# Mutating a minibinder against a RelE/ParE family toxin

The starting design was a 93-residue minibinder that laid one strand and one helix against its target, a type II toxin-antitoxin system RelE/ParE family toxin from unclassified Actinomycetota. All structures and binding effects described here came from computational prediction, not from laboratory measurement.

Target sequence: MEFTATPEFLEVYTILDDPTAECVDRAIRRVLVQPDSAWARQNRVVGELGSSWLIALRCHGHDLALYWRQVEAESVELLLLLRQ

Starting binder: QLLTASVEIISLDARTREFIVEITVNGRTYEIDIYLDSGGRLRLRVLNDDDLDDDVLDIILFVARILARLLLFFGDSGASFRIRIEARRRRRR

The binder's fourth strand paired with the target's N-terminal strand: Leu42, Leu44 and Val46 made backbone hydrogen bonds to target Ala5, Phe3 and Met1, respectively. On the binder's first helix, Leu61 nestled among target Phe3, Asp25, Ile28 and Arg29. Salt bridges flanked it, from binder Asp54 and Asp58 to target Arg29, and from binder Arg65 to target Asp18 and Asp25.

Each round mutated the incumbent, the best binder so far.

## Round 1: L42S, R43N and R65I

These mutations were predicted to weaken binding sharply and were dropped. Binder Leu42 had touched target Leu10, and binder Arg43 target Thr4, while Arg65 had paired with two target aspartates. No reliable pose emerged, but the loss of both nonpolar contact and charge pairing plausibly contributed.

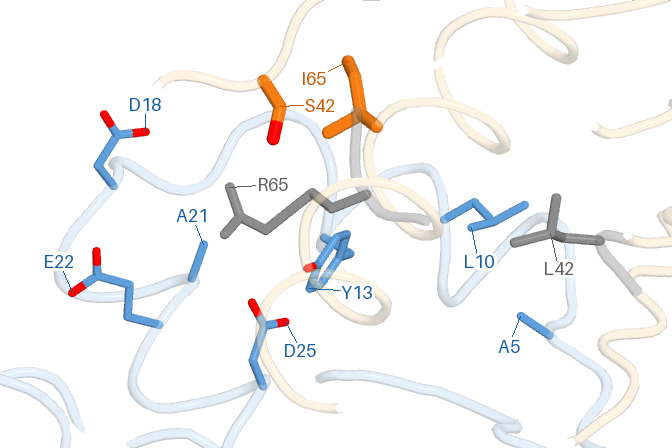
R65I and L42S near target Leu10, Tyr13, Asp18 and Asp25, with old side chains gray, new ones orange and target residues blue. Throughout, dashed lines are the polar contacts of just the one model drawn; the discussion ignores those that don't recur across predictions.

## Round 2: D49W, D54W and L61N

Binding was predicted to weaken greatly, so the incumbent stayed. Binder Asp49 had hydrogen-bonded to the target's Met1 backbone. The variant could not be placed confidently; it may have suffered from losing the charge of Asp54 or from putting polar asparagine beside target Phe3 and Ile28.

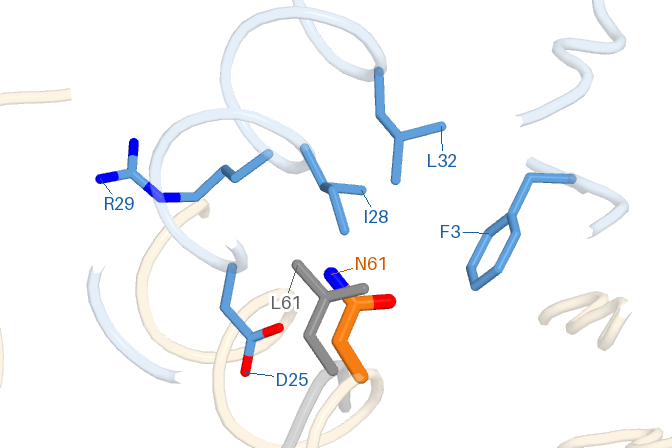
L61N, overlaid on the earlier pose, among target Phe3, Asp25, Ile28 and Arg29.

## Round 3: L44S and L52F

This pair was predicted to weaken binding severely and was discarded. Binder Leu44 and Leu52 had rested against target Phe3 and Met1. Serine could have left the aromatic ring poorly covered, or phenylalanine could have crowded the loop, but there was no trustworthy pose to check.

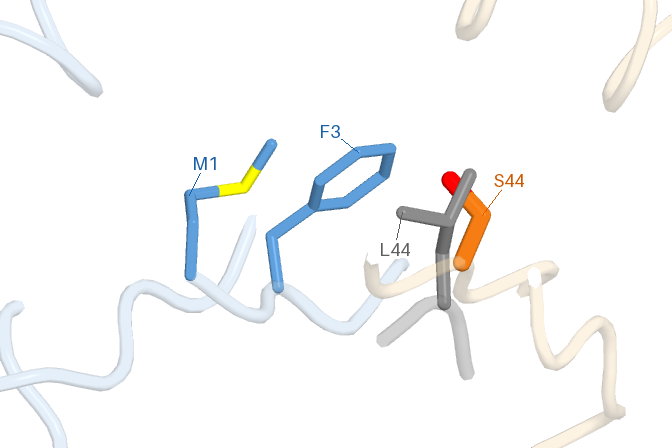
L44S, overlaid on the earlier pose, beside target Met1 and Phe3.

## Round 4: R41K and L61F

The incumbent held, as these mutations were predicted to weaken binding greatly. Binder Arg41 had formed a salt bridge with target Glu77, and lysine preserved its charge. The new arrangement was uncertain, though phenylalanine may have been too bulky for the space Leu61 had filled.

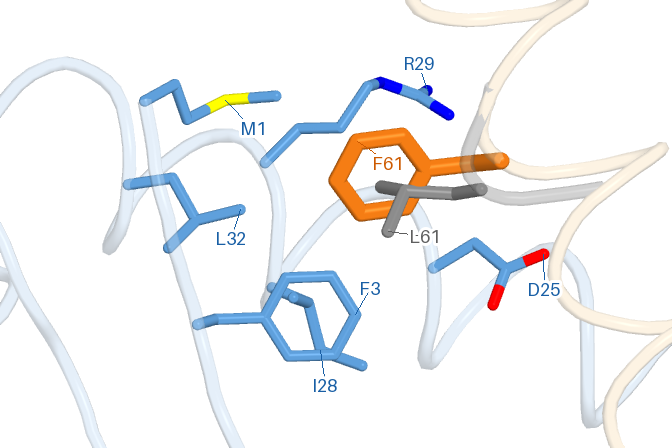
L61F amid target Phe3, Asp25, Ile28 and Arg29.

## Round 5: L42Q and L61R

Predicted to weaken binding drastically, this pair was also rejected. The binder adopted a different pose, in which neither new residue kept a consistent target contact. Both leucines had touched nonpolar side chains, which probably made poor neighbours for an amide and a positive charge.

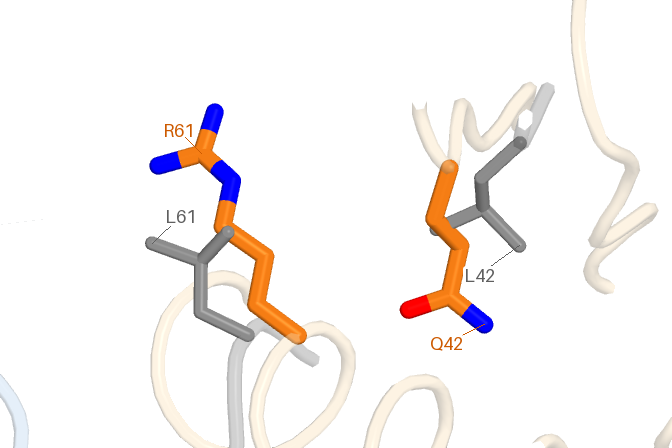
L61R and L42Q, with the old binder overlaid on the new pose and no target residue near enough to draw.

## Round 6: I23L and L44V

Together these were predicted to strengthen binding, and the variant became the incumbent. Binder Val44 kept both the backbone hydrogen bond and the packing with target Phe3, while position 23 had no lasting target contact before or after. Binder Arg41 stopped touching target Thr4. The contacts did not explain the gain, though valine's preference for strands might have helped.

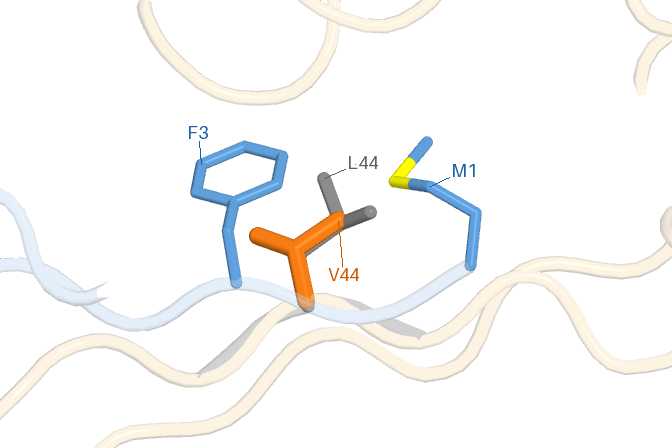
L44V beside target Met1 and Phe3.

## Round 7: V46A, L61N and F62H

This combination was predicted to weaken binding greatly and went no further. Binder Val46 had paired with the target's Met1 backbone, whereas binder Phe62 had only grazed target Asp25. As in round 2, a variant carrying Asn61 lacked a dependable pose, which cast suspicion on that mutation without isolating it.

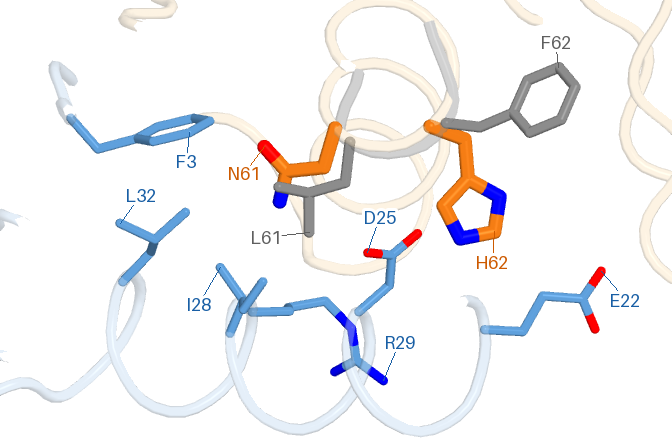
L61N and F62H, overlaid on the earlier pose, near target Phe3, Asp25 and Ile28.

## Round 8: D49L and L57Q

Here binding was predicted to weaken steeply, leaving the incumbent in place. Binder Asp49 no longer had a regular target partner, but binder Leu57 had leaned on target Arg29. The complex could not be modelled with confidence; glutamine may have been too polar to replace that packing.

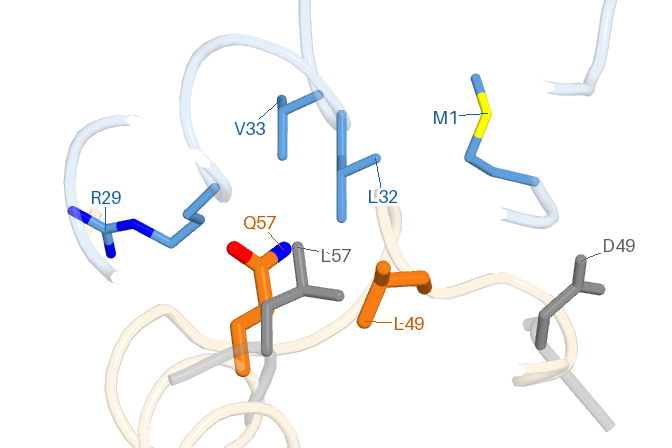
L57Q and D49L near target Met1, Arg29, Leu32 and Val33.

## Round 9: V44L, L47I and D58E

The three were predicted to weaken binding greatly, and none was kept. Binder Leu44 retained its contacts with target Phe3, and position 47 stayed uninvolved. Binder Glu58 preserved the salt bridge to target Arg29 but lost the packing, while binder Asp54 lost both. A looser hold on that arginine, the return to leucine, or both could have mattered.

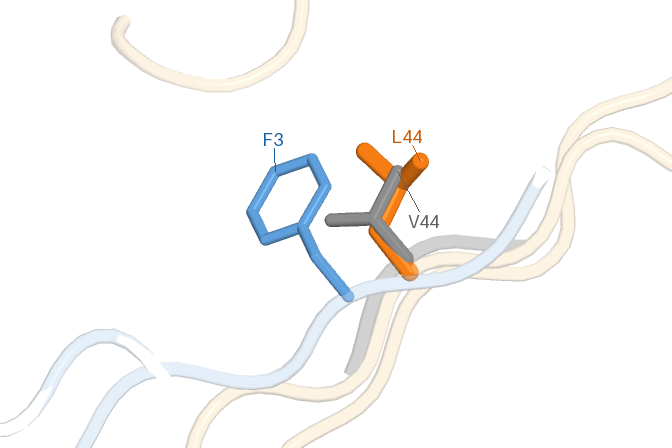
V44L against target Phe3.

## Round 10: L52V and D58E

These were predicted to leave binding about the same, so the incumbent remained. Binder Val52 lost leucine's contact with target Met1, and binder Glu58 touched target Arg29 without a salt bridge. Meanwhile binder Leu57 reached target Met1 and Leu32, perhaps compensating. D58E therefore seemed unlikely to explain the previous round alone.

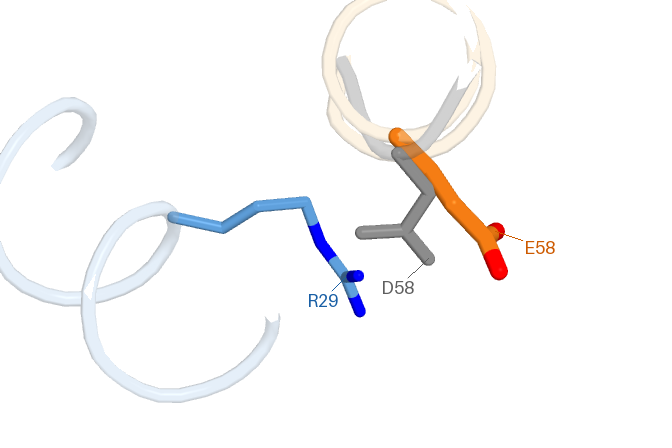
D58E beside target Arg29.

## Round 11: L57I and I66E

Binding was predicted to strengthen, and both mutations were carried forward. Binder Ile57 kept target Arg29 and added target Met1, against which binder Val46 and Ile60 now also settled. Binder position 66, previously without a partner, brought a negative charge near target Asp18, which lost its salt bridge to binder Arg65. Better enclosure of the methionine may have outweighed those electrostatic costs.

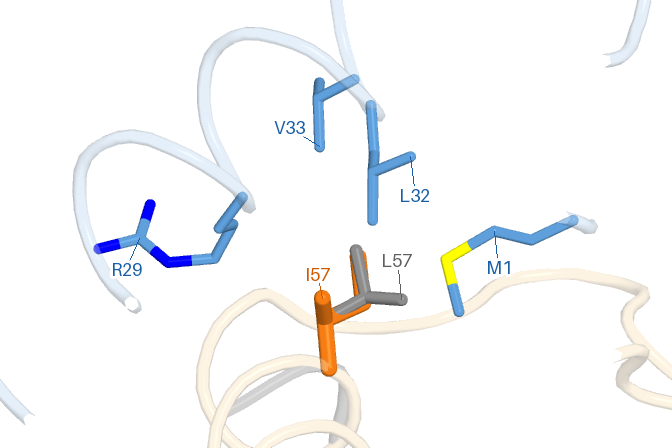
L57I near target Met1, Arg29, Leu32 and Val33.

## Round 12: L42Y, V44A and R88N

This set was predicted to weaken binding and was set aside. The strand pairing survived, binder Ala44 still touched target Phe3, and binder Tyr42 added a contact with that ring. On the binder's second helix, however, Asn88 lost arginine's salt bridge to target Glu22. That loss or a poorer fit along the strand could have been responsible.

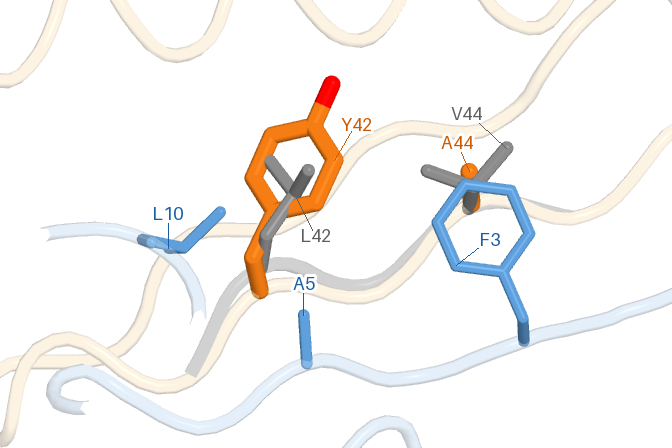
L42Y and V44A near target Phe3, Ala5 and Leu10.

## Round 13: D51R and L52P

Little change in binding was predicted, and the incumbent stood. Binder Arg51 gained a hydrogen bond to the target's Leu32 backbone, while binder positions 52 and 60 both let go of target Met1. The gain and losses may have roughly cancelled.

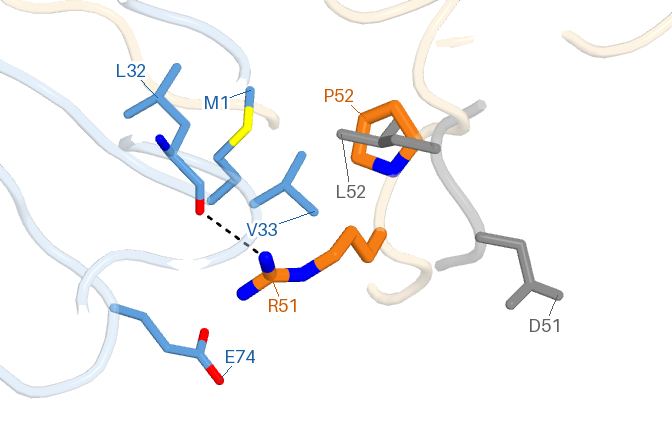
D51R and L52P near target Met1, Leu32, Val33 and Glu74.

## Round 14: L42S and D58Q

These two were predicted to weaken binding and were not retained. Binder Ser42 kept the backbone hydrogen bond to target Ala5 but no longer reached target Leu10, which binder Leu72 also released. Binder Gln58 touched more of the target helix, yet traded the salt bridge with target Arg29 for a hydrogen bond. Broader contact apparently did not make up for the lost charge and nonpolar packing.

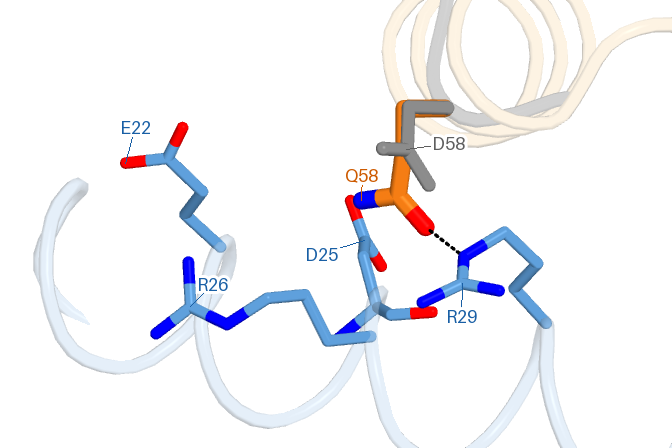
D58Q facing target Glu22, Asp25, Arg26 and Arg29.

## Round 15: I85V, R88Y and R89L

This trio was predicted to strengthen binding and gave a new incumbent. Binder Tyr88 lay against target Glu22 in place of the former salt bridge, while positions 85 and 89 remained without persistent target contacts. Binder Arg91 took over the bridge to target Glu22, and binder Arg84 formed one with target Asp18. The benefit may thus have come through neighbouring arginines on the second helix.

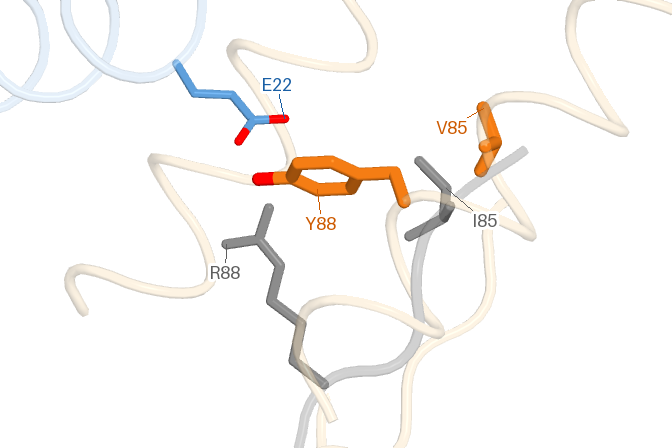
R88Y and I85V with target Glu22, the old binder overlaid on the new pose.

## Round 16: V44I and R65T

The pair was predicted to weaken binding sharply, so the incumbent was kept. Binder Ile44 maintained its contacts with target Phe3, but binder Val46 and Ile57 lost their packing against target Met1. Binder Thr65 hydrogen-bonded to target Tyr13 but gave up arginine's contact with target Ala21 and salt bridge to target Asp25. Losses at either site could have explained the decline.

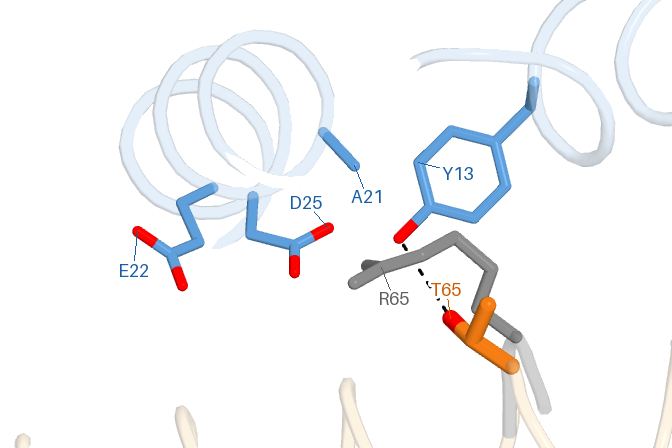
R65T among target Tyr13, Ala21, Glu22 and Asp25.

## The design with I23L, L44V, L57I, I66E, I85V, R88Y and R89L

The best design came from round 15. It was predicted to bind far more strongly than the starting design, with a confidently modelled interface.

Final binder: QLLTASVEIISLDARTREFIVELTVNGRTYEIDIYLDSGGRLRVRVLNDDDLDDDVIDIILFVARELARLLLFFGDSGASFRIRVEAYLRRRR

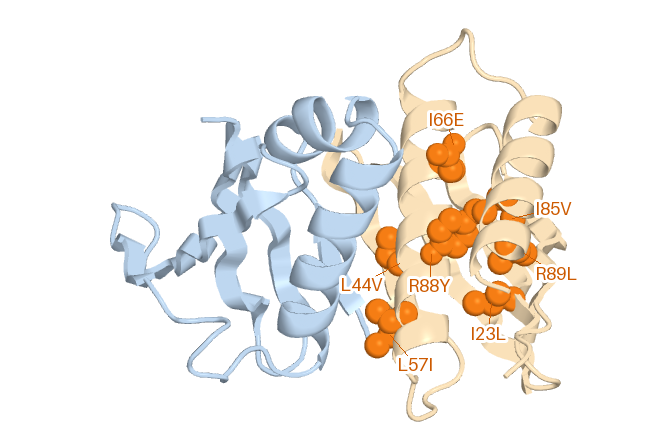
The whole final complex, with the target pale blue, the binder pale orange and side chains that differ from the start as orange spheres.

## What this target wanted from a binder

The predictions favored a binder strand paired with the target's N-terminal backbone through positions 42, 44 and 46, with leucine at 42 against target Leu10 and valine at 44 against target Phe3. They also favored aliphatic side chains around target Met1, supplied by binder Val46, Ile57 and Ile60. The binder loop at 51 and 52 tolerated some change.

On the binder's helices, the preferred pattern was Leu61 flanked by complementary charges: acids at 54 and 58 for target Arg29, and arginines at 65, 84 and 91 for target Asp25, Asp18 and Glu22, with binder Tyr88 alongside.

The predictions argued against serine or glutamine in place of the interface leucines, short uncharged residues at 65, and polar, charged or aromatic replacements at 61. Every variant that altered Leu61 fared far worse, although mutations always came in groups, so each single-position preference remained an inference.